Interviewer: What surface does the binder cover on this target, a PIN domain-containing protein from Lentisphaerota?

Designer: A mostly helical face with adjoining loops, where charged side chains surround hydrophobic patches. The structures and binding outcomes here are all computer predictions, not measurements.

Interviewer: The target sequence is MKLLVGTDILIDVALDRMPFSNDASLLLDKLEMRQADGFIAWHSLSNLYYICSSSVHDRKLKGYIKELLLFLSVSETTTKDAIHALDLNVGDFEDAMQISAAISCKADYMVTRNIRDFKHSPVPAYLPGEMIGIIDRNL

The starting minibinder is MSFKNAKFEKVVEKDGDYKKEYLIVYAEDEDGEEYADKWRIVKDKSNGKYKSSPVPGAEDVPDNDNPNVDWAELFIAQREAVREYLAKQ

Predicted starting complex, target first:
Amino acid sequence: MKLLVGTDILIDVALDRMPFSNDASLLLDKLEMRQADGFIAWHSLSNLYYICSSSVHDRKLKGYIKELLLFLSVSETTTKDAIHALDLNVGDFEDAMQISAAISCKADYMVTRNIRDFKHSPVPAYLPGEMIGIIDRNL
Amino acid sequence: MSFKNAKFEKVVEKDGDYKKEYLIVYAEDEDGEEYADKWRIVKDKSNGKYKSSPVPGAEDVPDNDNPNVDWAELFIAQREAVREYLAKQ
């Protein structure tokens, strides 16, 4: 089972943002234990770095990201996937890029807090708590 | 560089109506330099076991910016130590 992890989930965990970080942290731990195959969009790393860079010095932040990449894979995307994202009927282009990344890695699901913006996604999107339930049912 | 002698401190903080549990993980390098990072711990109500994830931007731990440290190896060592600690709880 392949899961694309939303940019917001990564940030919630890294900054421990309540109430969302509880389920987000549980989800990442399950991915680290290989209970599903976790993927991220390439640009999500840039967003994570930028948001955390005011609180975490460069070397430590890069170390944190490297550790995440031991169990999260970057979805391979090219010019074709960027053009596809431009053609999606999605109001936020950053979200369209995540959808295109999910299609490229053949994700079964996406996980995000903001499922409303993904209602037209061809890859179903779930809240982290819902995704935990789906993962646990498939063990 | 390798890290050994992990020590732990359990911390509980309030965030509005939420109670947040943390584990401060202390590790030493080969030269005796101490590093500490804060890990959020959450009890999985479905099985009663704790799960954890690092909080890299925590301000209430020492900020040891040694340019020779491999921070990825430090986070890996901490995760292993945290997992072993929580397995005994």

How do they meet?

Designer: The binder's strands lie over the target's Asp16, Met18, Leu26 and Asp29, while its helix runs along the target's Lys60, Tyr64 and Glu67. Each trial alters the binder and is compared with the current lead, initially this design.

Interviewer: What happens with aspartate 15 to phenylalanine, proline 56 to alanine and proline 67 to lysine?

Designer: A large predicted loss. Position 15 leaves the target's Met18, and Ala56 gives up proline's packing against the target's Ala14, Val56 and Tyr64. The rigid ring may also shape that loop, though the three effects cannot be separated.

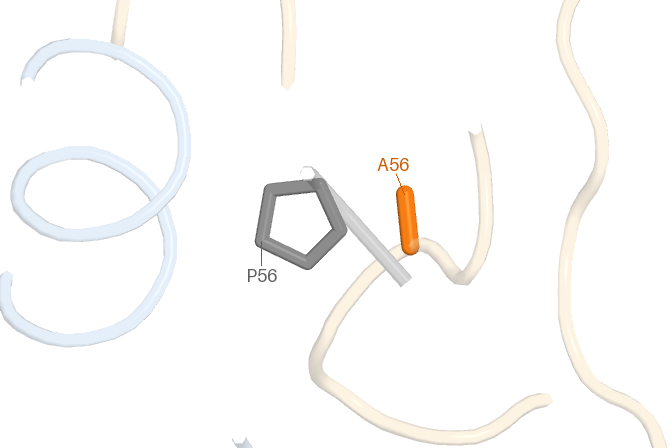
Proline 56 to alanine, with the old binder overlaid on the new pose; close-ups show old side chains gray, new ones orange and any nearby target residues blue. Here and below, any dashes link polar atoms that lie close in one sampled model; the text follows the consensus of the predictions, so the two can differ.

Interviewer: And arginine 40 to isoleucine with phenylalanine 75 to valine?

Designer: The prediction is a loss. On the strand, Ile40 still packs but cannot reproduce arginine's salt bridge to the target's Asp16 or hydrogen bond to Asn22. On the helix, Phe75 covers the target's Lys60, Gly63, Tyr64 and Glu67, whereas the smaller valine only grazes Glu67.

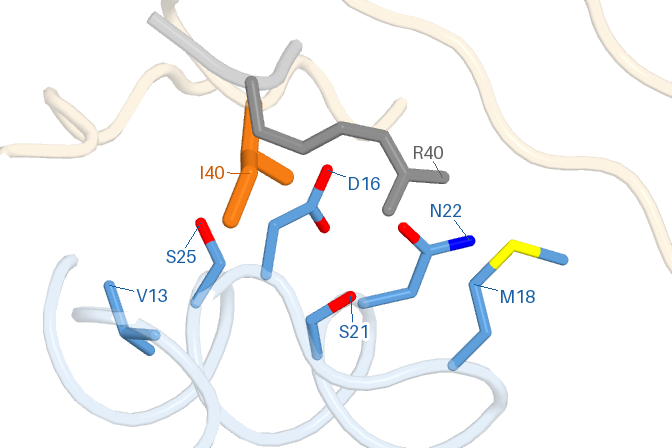
Arginine 40 to isoleucine, beside the target's Val13, Asp16, Asn22 and Ser25.

Interviewer: What about phenylalanine 75 to leucine and arginine 79 to valine?

Designer: A large predicted loss, with no reliable pose to inspect. Removing both the aromatic ring and Arg79's salt bridge to the target's Glu67 plausibly undermines the helix's hold.

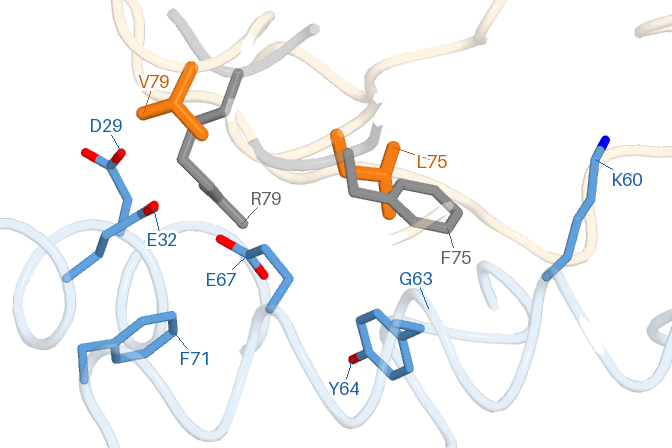
Phenylalanine 75 to leucine and arginine 79 to valine, near the target's Glu32, Tyr64 and Glu67.

Interviewer: Glycine 57 to asparagine, with aspartate 63 to glutamine?

Designer: Predicted binding is essentially unchanged, so the current lead stays. Loop position 57 remains peripheral, and Gln63 drops a hydrogen bond to the target's His57, which appears dispensable here.

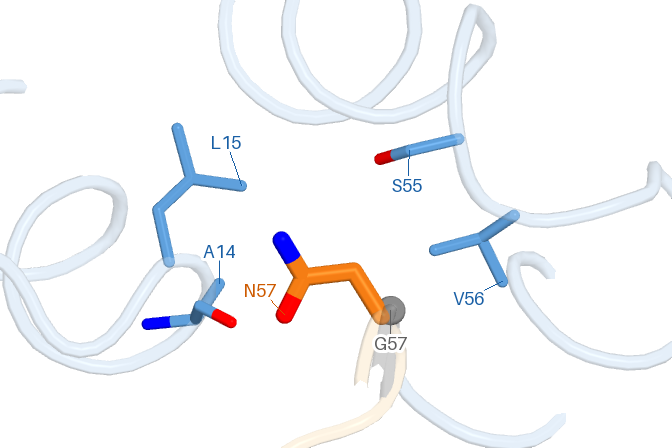
Glycine 57 to asparagine, by the target's Ala14, Leu15, Ser55 and Val56.

Interviewer: How do serine 53 to glutamate and proline 67 to aspartate fare?

Designer: They bring a large predicted loss and leave the binder's placement uncertain. Ser53 hydrogen-bonds to the target's Ser25; glutamate might crowd that spot or repel the target's Asp29. Losing the loop proline could also matter.

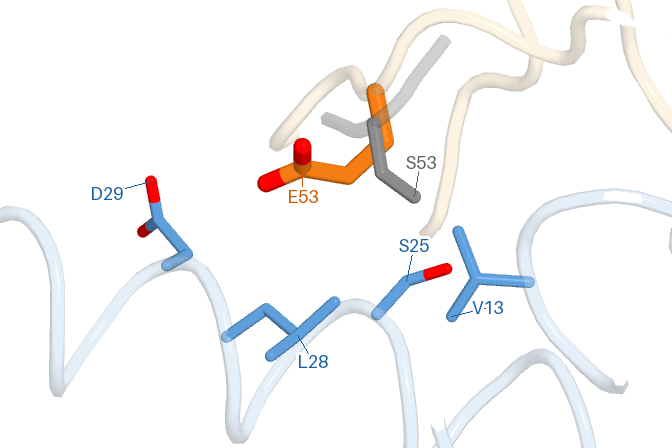
Serine 53 to glutamate, near the target's Val13, Ser25, Leu28 and Asp29.

Interviewer: Lysine 51 to serine and isoleucine 76 to valine?

Designer: A large predicted gain, and both carry into the current lead. Ser51 keeps the strand's packing on the target's Leu26 and Asp29 without lysine's salt bridge, and the binder's Arg79 now pairs with Asp29. Val76 eases off the target's Leu70. Smaller side chains may let the surfaces settle together, but neither substitution is isolated.

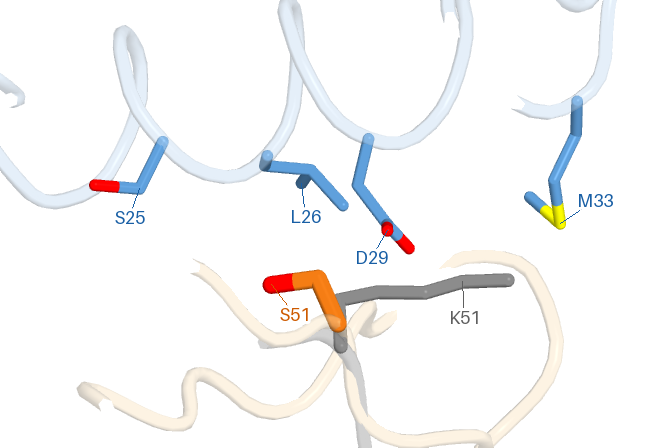
Lysine 51 to serine, facing the target's Leu26 and Asp29.

Interviewer: What of tyrosine 22 to lysine, proline 54 to asparagine and arginine 83 to proline?

Designer: Together they cause a large predicted loss. Lys22 trades a hydrogen bond for a salt bridge to the target's Asp16, but Asn54 abandons the target's Tyr64. Pro83 forfeits salt bridges to the target's Asp29 and Glu32 and may distort the helix.

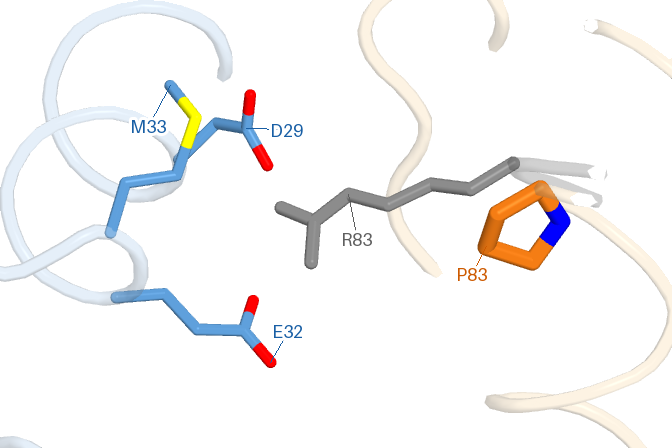
Arginine 83 to proline, with the target's Asp29, Glu32 and Met33.

Interviewer: Serine 51 to isoleucine, aspartate 63 to asparagine and tryptophan 71 to glutamate?

Designer: This trial is a predicted loss. Ile51 adds contact with the target's Ser25, while the binder's Arg79 loses its Asp29 pairing. Asn63 touches the target's His57 without hydrogen bonding. Glu71 forms a salt bridge with the target's Arg59 but leaves His57, perhaps a poor exchange for tryptophan's broad ring.

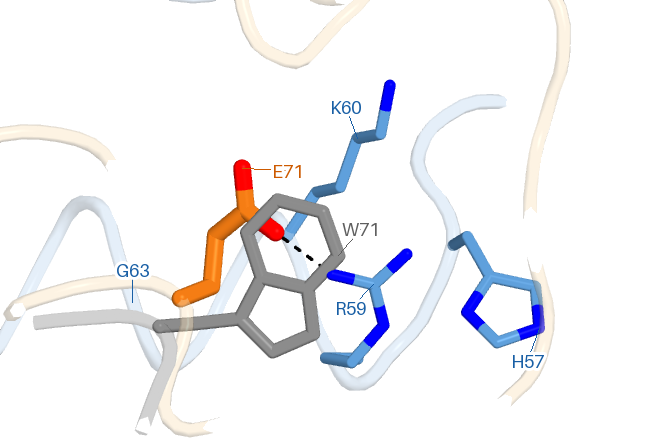
Tryptophan 71 to glutamate, against the target's His57, Arg59 and Lys60.

Interviewer: And tyrosine 22 to histidine alongside serine 51 to isoleucine?

Designer: A loss is predicted. His22 keeps the hydrogen bond to the target's Asp16 but not the packing. Ile51 again reaches the target's Ser25, and again Arg79's bridge to the target's Asp29 disappears, suggesting that bulk at 51 is unhelpful.

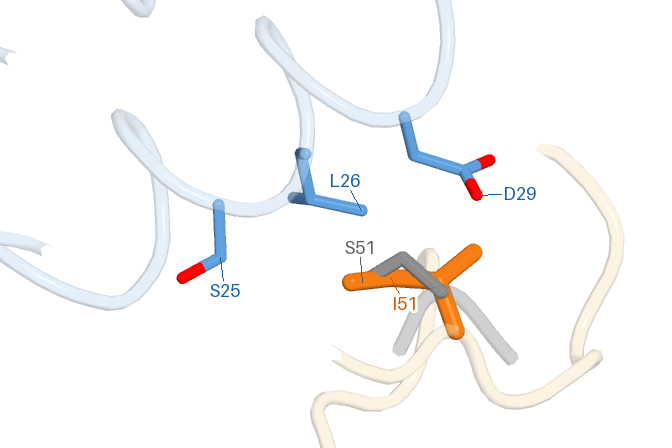
Serine 51 to isoleucine, beside the target's Ser25, Leu26 and Asp29.

Interviewer: Aspartate 37 to serine, serine 52 to alanine and phenylalanine 75 to methionine?

Designer: They amount to a predicted loss. Ser37 gives up a salt bridge to the target's Lys60, and position 52 stays marginal. Met75 retains only the target's Glu67 from phenylalanine's footprint, so a flexible chain seems a poor replacement for the flat ring.

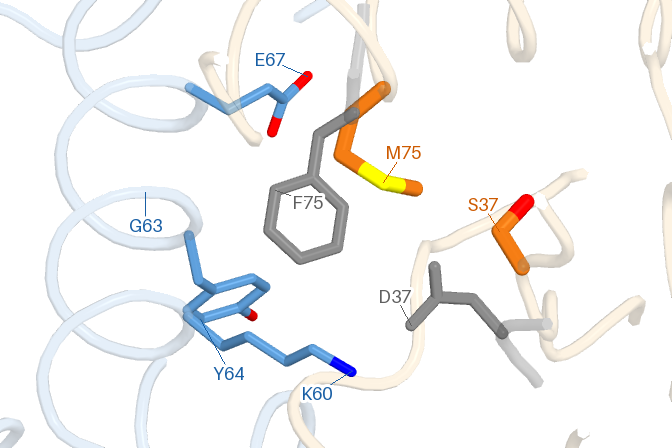
Phenylalanine 75 to methionine and aspartate 37 to serine, near the target's Lys60, Tyr64 and Glu67.

Interviewer: What follows from aspartate 15 to glutamate, tyrosine 18 to phenylalanine and serine 51 to lysine?

Designer: A large predicted loss. Glu15 and Phe18 still pack on the target's Met18, and Lys51 recovers its salt bridge to the target's Asp29. These contacts don't explain the drop, though it fits a preference for a small residue at 51.

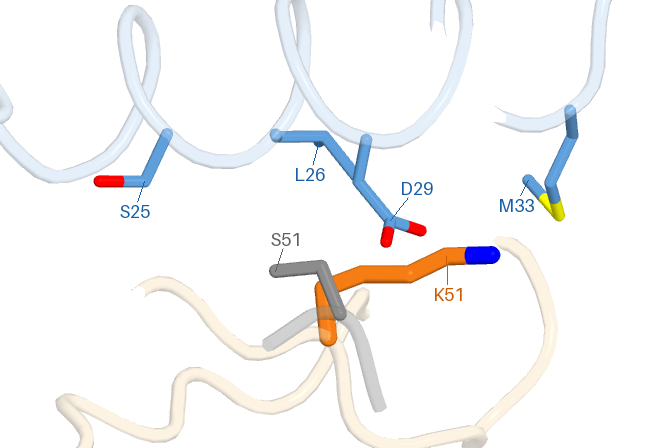
Serine 51 to lysine, facing the target's Leu26 and Asp29.

Interviewer: Proline 67 to aspartate with arginine 79 to serine?

Designer: The predicted loss is large, and the binder shifts. Short, neutral Ser79 cannot replace arginine's salt bridges to the target's Asp29 and Glu67. Asp67 loses proline's light touch on the target's Arg59, and may also loosen the loop.

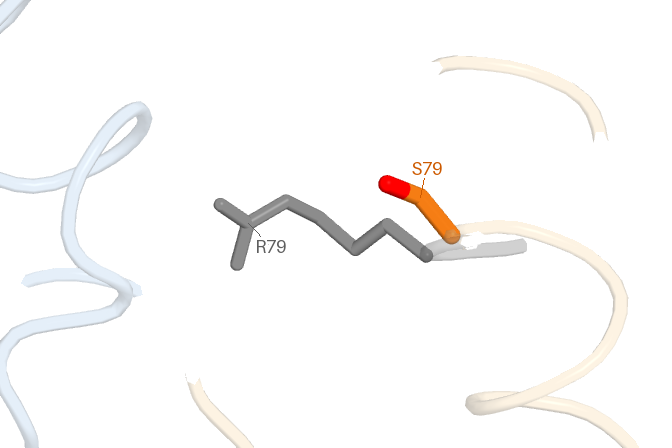
Arginine 79 to serine, with the old binder overlaid on the new pose.

Interviewer: How about arginine 40 to glycine, tyrosine 50 to phenylalanine and asparagine 66 to glutamine?

Designer: That gives a predicted loss. Gly40 has no side chain to reach the target's Asp16, Ser21 and Asn22. Positions 50 and 66 have little contact before or after, making arginine's removal the likeliest cause.

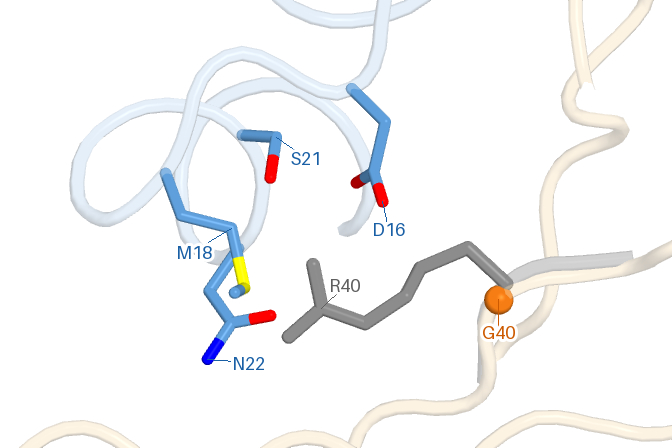
Arginine 40 to glycine, by the target's Asp16, Ser21 and Asn22.

Interviewer: Tyrosine 18 to phenylalanine, arginine 40 to leucine and valine 76 to arginine?

Designer: Here the prediction is a loss. Phe18 preserves its packing and Arg76 stays peripheral. Leu40 merely rests on the target's Ser21, without arginine's salt bridge or hydrogen bonds; this polar site apparently suits charge better than hydrophobic bulk.

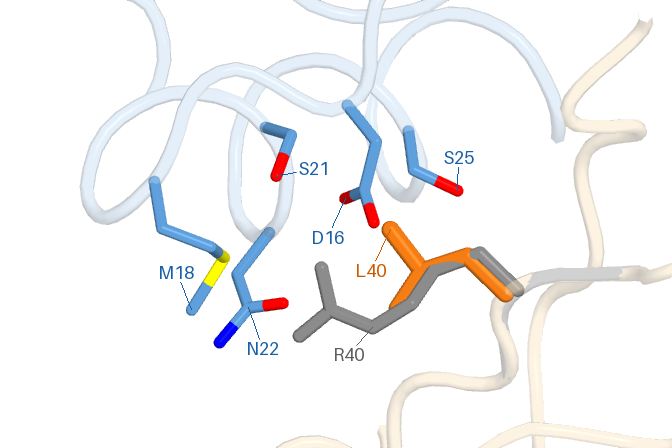
Arginine 40 to leucine, near the target's Asp16, Ser21 and Asn22.

Interviewer: Serine 2 to lysine, aspartate 37 to leucine and glutamate 80 to lysine?

Designer: A predicted gain, so all three join the current lead. Leu37 surrenders the salt bridge to the target's Lys60, which instead pairs with the binder's Asp63 and hydrogen-bonds to its Pro56 backbone. Neither lysine makes lasting contact. The added positive charge might complement the target's acidic patches, but individual credit is unclear.

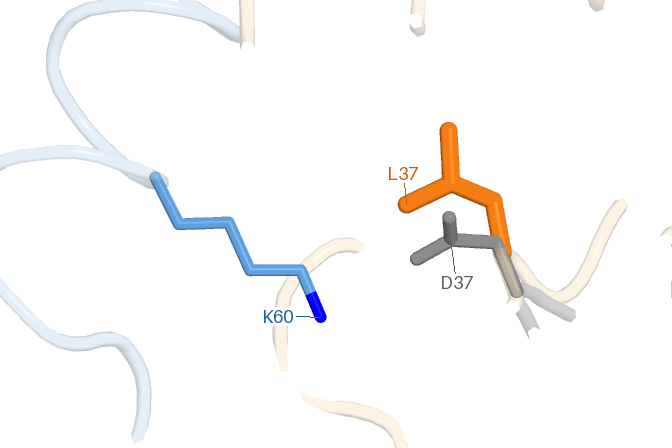
Aspartate 37 to leucine, beside the target's Lys60.

Interviewer: What about serine 53 to leucine and alanine 72 to arginine?

Designer: The pair yields a predicted loss. Leu53 spreads over the target's Val13, Ser25, Leu28 and Asp29, and Arg72 extends to the target's Glu67. Meanwhile the binder's Arg79 stops packing on the target's Glu67 and Phe71, so the extra bulk may disturb the fit.

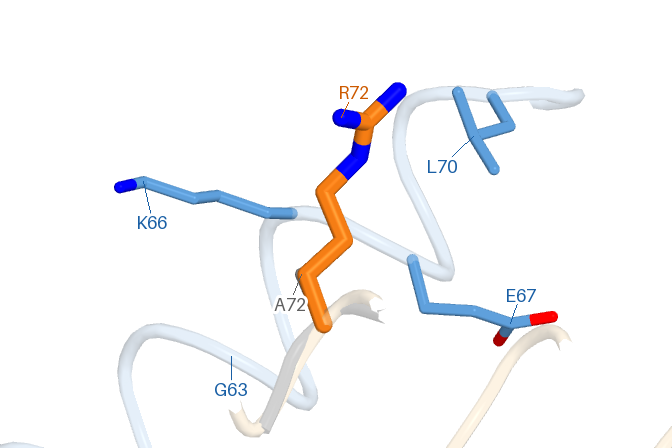
Alanine 72 to arginine, along the target's Gly63, Lys66 and Glu67.

Interviewer: Aspartate 63 to glutamate and asparagine 66 to phenylalanine?

Designer: The outcome is a predicted loss. Glu63 keeps the charge but loses aspartate's bonds to the target's His57 and Lys60, suggesting that length matters in this loop arrangement. Phe66 adds only a backbone hydrogen bond to the target's Arg59.

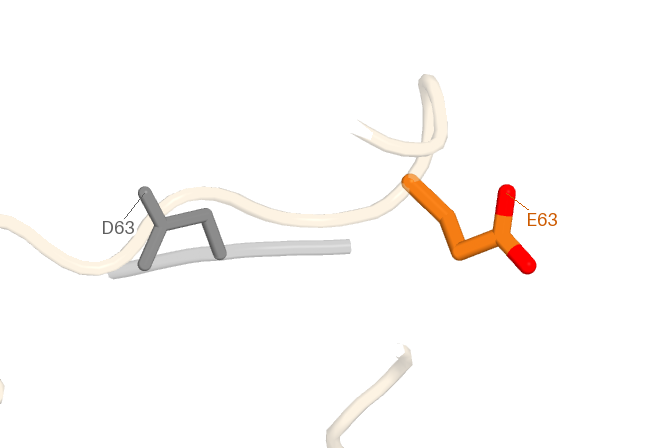
Aspartate 63 to glutamate, with the old binder overlaid on the new pose.

Interviewer: Which design comes out best overall?

Designer: The one carrying Lys2, Leu37, Ser51, Val76 and Lys80, a large predicted gain over the start, with a confidently modelled interface. Its sequence is MKFKNAKFEKVVEKDGDYKKEYLIVYAEDEDGEEYALKWRIVKDKSNGKYSSSPVPGAEDVPDNDNPNVDWAELFVAQRKAVREYLAKQ

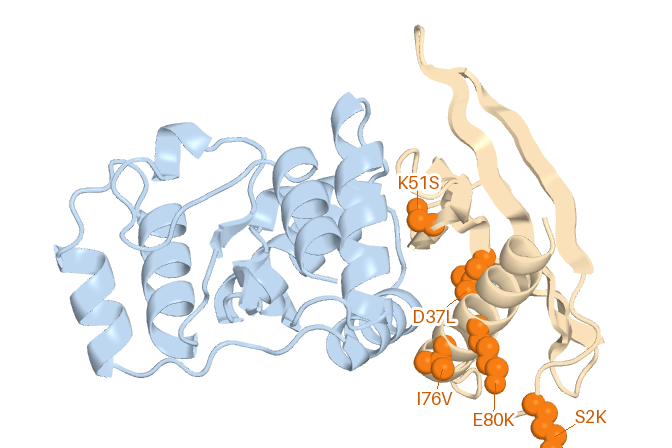
The final complex, target pale blue and binder pale orange, with side chains that differ from the start as orange spheres.

Interviewer: So what does this target want from a binder?

Designer: The predictions favor long, positive side chains at its acidic sites: binder Arg40, supported by Lys20 and Tyr22, at the target's Asp16, and binder Arg79 and Arg83 at the target's Asp29, Glu32 and Glu67. They favor aromatic Trp71 and Phe75 over the target's stretch from His57 to Glu67, Pro54 and Pro56 against its Tyr64, and a short acid at binder position 63 beside its Lys60.

Substitutions come in groups, so these preferences are inferences. They suggest keeping binder positions 51, 53 and 72 small, and avoiding the removal of those arginines, rings or loop prolines. An extra salt bridge or more contact does not by itself improve predicted binding.